Side-chain changes in an antibody against FeoA

The target is the bacterial iron transporter FeoA.

Target sequence: MLNDVKCGQRARIHCHHATGAMRRRLLDLGFVPHAEVDVIRRAPFGDPIQCRVANCCVTLSSSEAKLIEVDQEA

Starting antibody Fv, numbered sequentially along each chain: VH: QVQLQQSGDDLVKPGASVKLSCKASGYTFTNHGIDWIKQRPGQGLEWIGRINPSSGDPYYNEIFKGKATLTVDISSSTAYIQLSSLSSEDSAVYFCARSSYRYLGLAYWGQGTSVTVSS VL: DIQMTQSPASLSASVGETVTITCRTSGDEYALMAWYQQKQGKSPQLLVYNAKNLVDGVPSRFSGSGSVTQYTLKISSLQPEDFGNYYCQHEGQPLWTFGGGTKVEIK

Predicted starting complex, target first:
């Protein structure tokens, strides 16, 4: 899940487990299938998470990032 | 490089259970989910479900809930499917597959395991 | 749930002909489509991802197109090795649904 990606690491969106308005919002923000996402920083308690996607910085909650399944390269 | 090596074919009796394995090698097992696909003789592909090895969370096609159970063993880099209450309709080839970081789609497939349920 | 309708179910064509396979889906504008080839007795192989991109090593006579609700796989100048079954698959959803398949036979 995107929530498990460490700061400074990159992942690629595989699929969404979110439904309804949350799914639509995440897709509209640029978290589309196959998009690359960089995790830039995390707040001290791991929430929120700052990402770069589609050349934009986007902040996600931990609950949102747990619903985004990703692939990583070693 | 990346390999998904599946267990050998099985001949089983109706009402029994069977557990099939898919051993992954050539990559970090927790970096990708494993999909399971059923193909009956002369039929198309049916998606059974997916398991994420890092969380252990399975996701099922509704028609396979209660029939299939997906698990992983991270220490052996192996995914499993258990099929319960076998009937003739469960006679099929079962594939495991993994997506590719580069392509998204299911780029890596096991060789398949044939399960035959004798009546 | 995603609904997938693949057509035709089978076709016969001569070597050198152009064939087209169609997949209709109930997905939205974020739907992506993959195409697979399966030869008899073998595992499926990914041909096309993201609707139109060829996997490395796939011959250029294969092409994918379409968007949103309708997608096509075109095989130009059909070769003897193109026999087999072809499947579309919806990408990026947790419930990955395959199309019903298209059997391609040489006549």

All structures and mutational effects here are computed predictions, not measurements.

The first step puts tyrosine in place of heavy-chain Arg50, which hydrogen-bonds to target His14 and salt-bridges to Glu69, and leucine in place of light-chain Gly92, which grazes target residues 14–16 and Pro33. One would expect this variant to bind far more weakly than the starting design, which remains the working design. No reliable complex emerges; the lost charge pair or added bulk could be responsible.

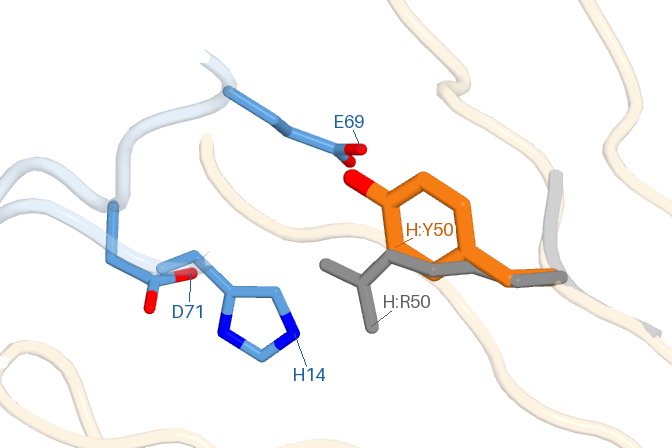
Tyrosine in place of heavy-chain Arg50, overlaid on the earlier pose near target His14, Glu69 and Asp71, with the old side chain gray, the new orange and target residues blue. In every panel, a dashed line is a polar contact in that particular model; the discussion ignores those that don't recur across predictions.

Next come tyrosine in place of heavy-chain Asn52, hydrogen-bonded to target Glu69, and serine in place of light-chain Gln93, which brushes target Cys15 and Arg23. The predicted complex is less tight than the working design's. Tyr52 keeps the bond and packs against Glu69, but heavy-chain Arg50 loses its packing, perhaps displaced by the ring.

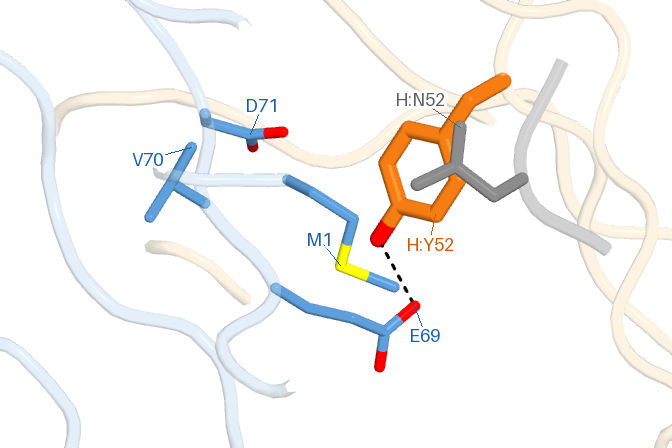
Tyrosine in place of heavy-chain Asn52, with target Met1, Glu69 and Asp71.

Lysine in place of heavy-chain Tyr59, which rests on target Met1 and His17, accompanies alanine in place of light-chain Leu32, which rests on target Pro33. Built from the working design, this variant is the weaker predicted binder. Both new residues make only glancing contact, and a new hydrogen bond from light-chain Glu91 to target His34 apparently cannot repay the lost packing.

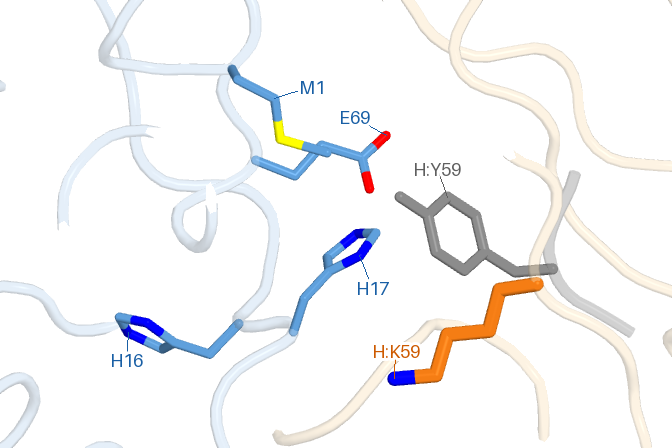
Lysine in place of heavy-chain Tyr59, with target Met1, His16 and His17.

The next step puts arginine in place of heavy-chain Ser99 and tryptophan in place of heavy-chain Tyr101, both in CDR-H3. The serine hydrogen-bonds to target His14 and Asp71; the tyrosine lies against target Ala11, Arg12 and residues 71–73 and hydrogen-bonds to Glu36. One would expect much weaker binding. The arrangement becomes uncertain, and either larger residue might crowd this surface.

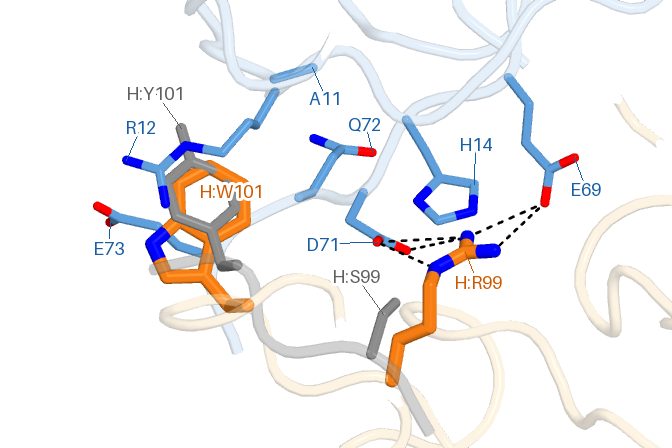
Arginine and tryptophan in place of heavy-chain Ser99 and Tyr101, with target Arg12, His14 and Asp71.

Arginine in place of heavy-chain Tyr59, over target Met1 and His17, joins isoleucine in place of light-chain Tyr30, which covers target Leu27 and Val32 and hydrogen-bonds to target Asp28. The complex is predicted to be far less tight. Its geometry is unresolved, but removing both rings plausibly costs packing at separate sites.

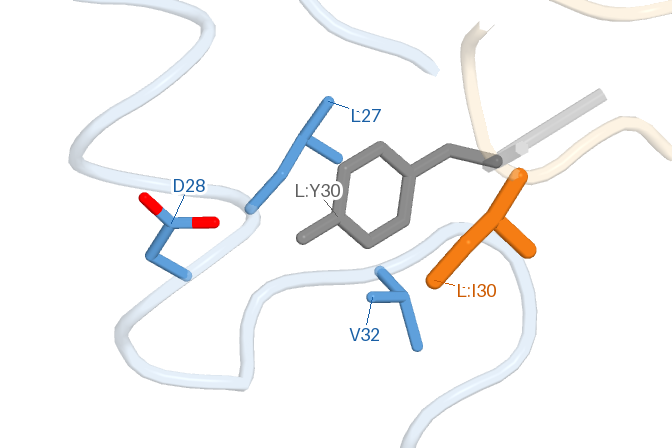
Isoleucine in place of light-chain Tyr30, with target Leu27, Asp28 and Val32.

Glutamate in place of heavy-chain Tyr59 is combined with lysine in place of light-chain Leu32, changing the partners of target Met1, His17 and Pro33. This variant is much the weaker predicted binder. It finds no dependable placement, possibly because charged groups are costly to bury where uncharged ones packed.

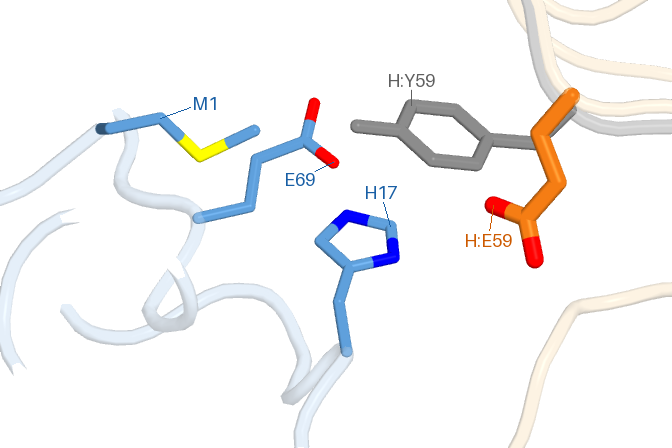
Glutamate in place of heavy-chain Tyr59, overlaid on the earlier pose near target Met1, His17 and Glu69.

Aspartate in place of heavy-chain Asn52, bonded to target Glu69, comes with alanine in place of heavy-chain Tyr103, which skims target His34. One would expect a far weaker hold on the target. The new contacts are uncertain. Aspartate may repel Glu69, although the lost ring could also matter.

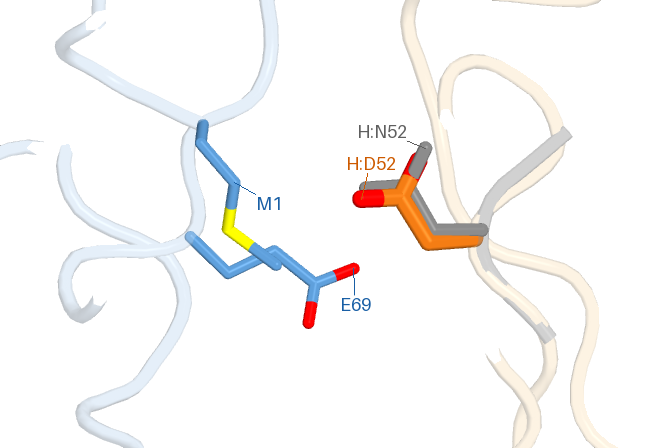
Aspartate in place of heavy-chain Asn52, overlaid on the earlier pose near target Met1 and Glu69.

The following step puts histidine in place of heavy-chain Arg50, the charge partner of target Glu69, and asparagine in place of heavy-chain Tyr101, which spans target Arg12 and residues 71–73. The modelled complex is much less tight. No trustworthy structure results; short, largely neutral histidine probably cannot sustain the salt bridge, and asparagine offers little packing surface.

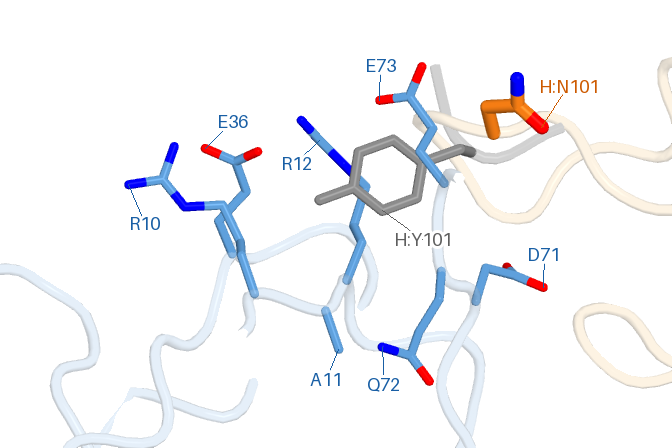
Asparagine in place of heavy-chain Tyr101, overlaid on the earlier pose near target Arg12, Glu36 and Asp71.

Tryptophan in place of heavy-chain Tyr59, on target Met1 and His17, is paired with lysine in place of light-chain Tyr49, a framework residue just reaching target His34. This variant is by far the weaker predicted binder. With no settled structure, the cause is unclear, but keeping a ring at heavy-chain position 59 does not protect this pair.

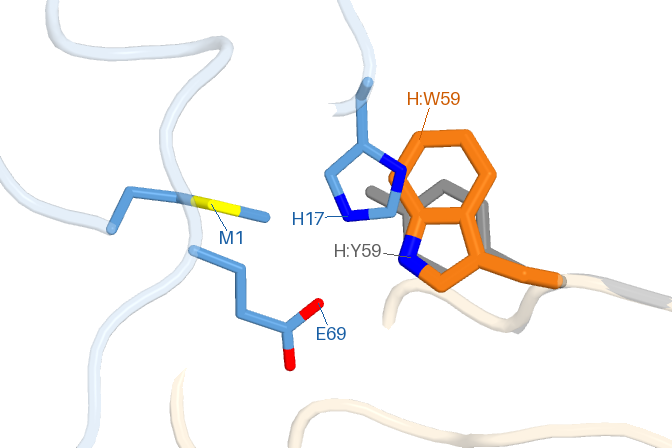
Tryptophan in place of heavy-chain Tyr59, overlaid on the earlier pose near target Met1 and His17.

Next are lysine in place of heavy-chain Ser99, bonded to target His14 and Asp71, and arginine in place of heavy-chain Tyr103, at the fringe of target His34. One would expect binding to weaken greatly. The docking is doubtful; lysine could in principle pair with Asp71 but may lack room.

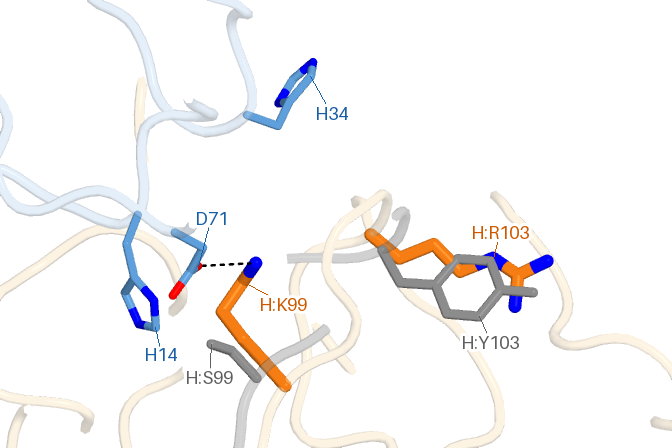
Lysine and arginine in place of heavy-chain Ser99 and Tyr103, with target His14, His34 and Asp71.

Asparagine in place of heavy-chain Ser99, again at target His14 and Asp71, accompanies phenylalanine in place of light-chain Tyr30, whose hydroxyl can reach target Asp28. The complex is predicted to be far less tight. Its placement is unreliable despite the modest changes, suggesting that serine's small size, tyrosine's hydroxyl or both matter.

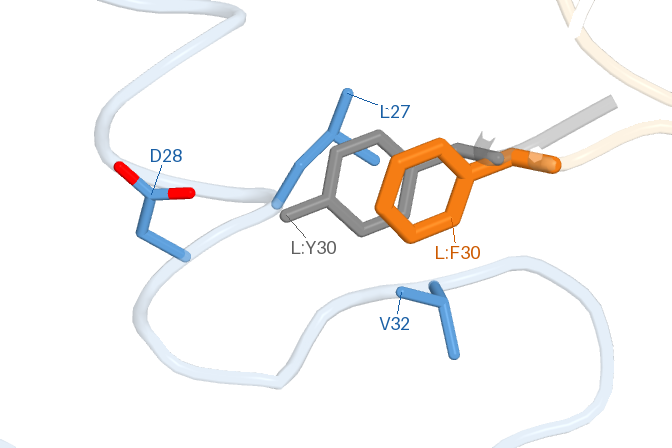
Phenylalanine in place of light-chain Tyr30, with target Leu27, Asp28 and Val32.

The next step puts asparagine in place of heavy-chain His32, hydrogen-bonded to target Asp71 and the Gln72 backbone, and phenylalanine in place of heavy-chain Tyr101, hydrogen-bonded to target Glu36 and Arg12. This variant is the stronger predicted binder and becomes the working design. Asn32 retains the Asp71 bond. Phe101 gives up the Glu36 bond, keeps its backbone bond to Arg12 and extends its packing to target Arg10. Heavy-chain Ser54 also gains contact with target Asp4. The ring may sit better without its hydroxyl, though either mutation could supply the gain.

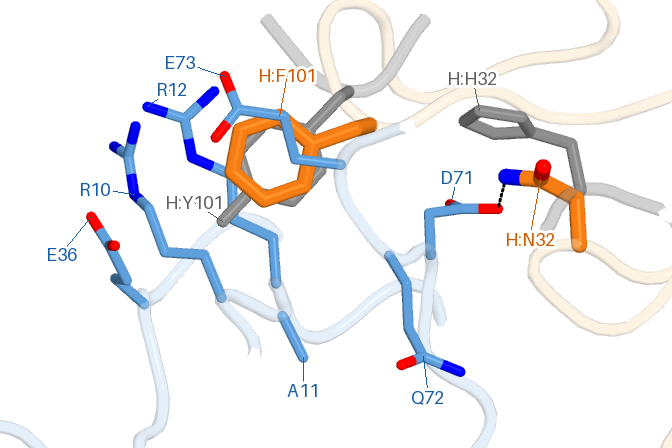
Asparagine and phenylalanine in place of heavy-chain His32 and Tyr101, with target Arg10, Arg12, Glu36 and Asp71.

Histidine in place of heavy-chain Asn31, which packs and pairs backbones with target Gln72, joins arginine in place of light-chain Trp96, now resting on target Cys15 and His17. One would expect tighter binding than with the working design, and both mutations are carried forward. His31 preserves the Gln72 contacts and adds a hydrogen bond to the target's Glu73 backbone. Arg96 salt-bridges to target Glu69, while light-chain Pro94 settles on target residues 15–17. A new charge pair with the old packing replaced is a plausible explanation, though the mutations' shares are unknown.

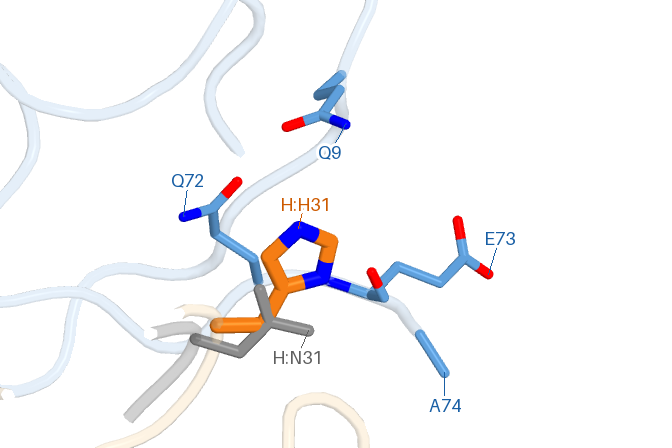
Histidine in place of heavy-chain Asn31, with target Gln72, Glu73 and Ala74.

Tyrosine in place of heavy-chain Asn52, now only brushing target Met1 and Asp4, comes with threonine in place of light-chain Glu91, hydrogen-bonded to target His14. The predicted complex is about as tight as that of the working design, which stays. Tyr52 bonds to and packs on target Glu69 as heavy-chain Arg50 lets go of it, and heavy-chain Ser99 takes over the His14 bond. These exchanges may cancel.

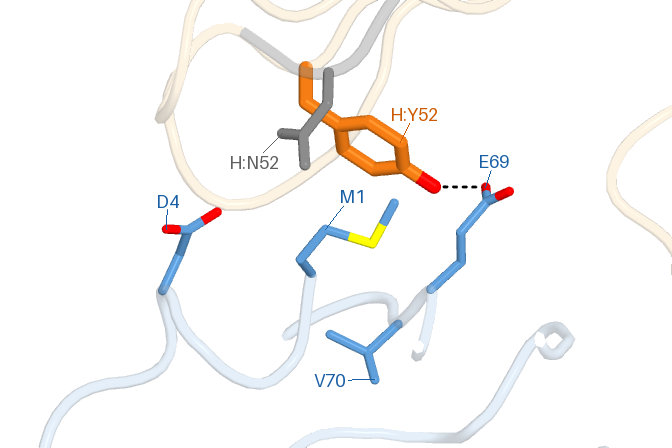
Tyrosine in place of heavy-chain Asn52, with target Met1, Asp4 and Glu69.

Tyrosine in place of the lightly engaged heavy-chain Asn52 is then paired again with serine in place of light-chain Gln93, which skims target Cys15. Built from the working design, this variant is the weaker predicted binder. Tyr52 packs on target Met1 and Glu69, and Ser93 stays peripheral, so the contacts do not explain the loss. Both steps containing Ser93 fare worse, which casts suspicion on it without isolating it.

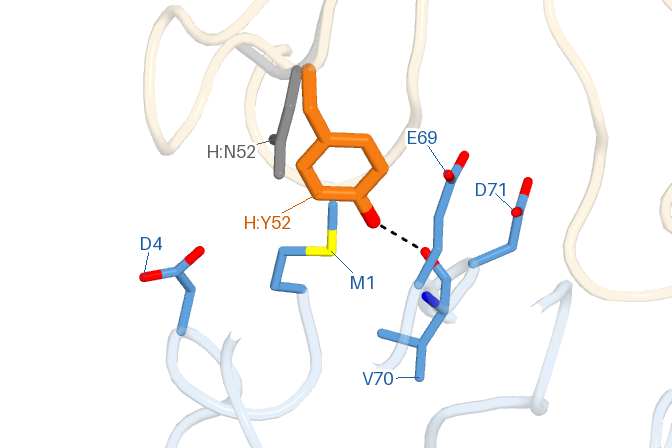
Tyrosine in place of heavy-chain Asn52, with target Met1, Glu69 and Asp71.

Lysine in place of heavy-chain Arg50, salt-bridged to target Glu69 and Asp71, accompanies lysine in place of heavy-chain Phe101, spread over target residues 10–12, Glu36, Gln72 and Glu73. One would expect about equally tight binding, and the working design stays. Lys50 keeps the Glu69 bridge. Lys101 retains the backbone bond to Arg12, packs along it and residues 71–73, and adds a backbone bond to Glu73. Its long hydrocarbon stem may stand in for the ring.

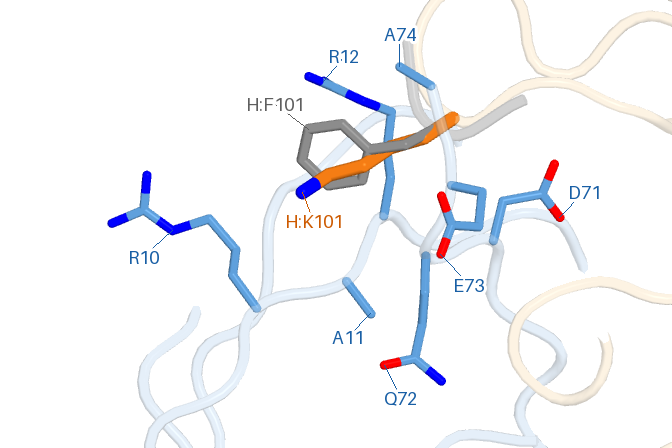
Lysine in place of heavy-chain Phe101, with target Arg12, Asp71, Gln72 and Glu73.

The best design carries heavy-chain His31, Asn32 and Phe101 and light-chain Arg96. Its interface is confidently modelled, and it is predicted to bind far more strongly than the starting design.

Final sequence: VH: QVQLQQSGDDLVKPGASVKLSCKASGYTFTHNGIDWIKQRPGQGLEWIGRINPSSGDPYYNEIFKGKATLTVDISSSTAYIQLSSLSSEDSAVYFCARSSFRYLGLAYWGQGTSVTVSS VL: DIQMTQSPASLSASVGETVTITCRTSGDEYALMAWYQQKQGKSPQLLVYNAKNLVDGVPSRFSGSGSVTQYTLKISSLQPEDFGNYYCQHEGQPLRTFGGGTKVEIK

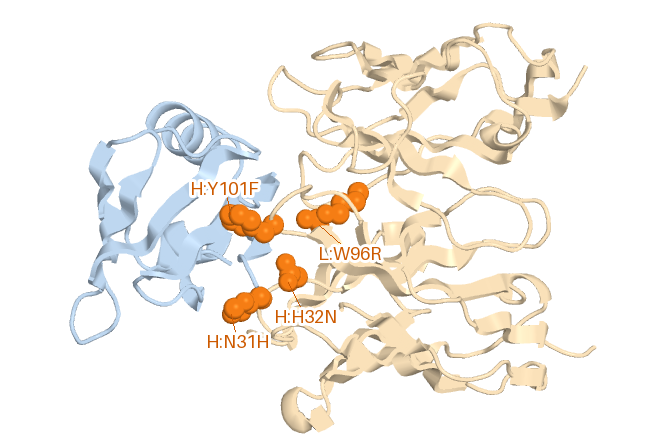
The final complex, with the target pale blue, the antibody pale orange and the changed side chains as orange spheres.

Against FeoA, the predictions favor positive charge facing target Glu69 and Asp71, supplied by arginine or lysine at heavy-chain position 50 and arginine at light-chain position 96. They favor compact hydrogen-bonding residues, heavy-chain Asn32 and Ser99, at target Asp71, and heavy-chain His31 along target Gln72 and Glu73. Heavy-chain position 101 suits phenylalanine, or a long lysine, lying across target Arg12 with its backbone bond intact. Further packing comes from heavy-chain Tyr59 on target His17, heavy-chain Leu104 on target His14 and His34, light-chain Tyr30 on target Leu27 and Val32, and light-chain Leu32 on target Pro33, while light-chain Asp28 pairs with target Arg23.

The predictions argue against enlarging heavy-chain Ser99, putting a neutral residue at heavy-chain position 50 or an acid at 52, and replacing heavy-chain Tyr59 or light-chain Tyr30 or Leu32. Because every mutation comes with a partner, these cautions are inferences from pairs.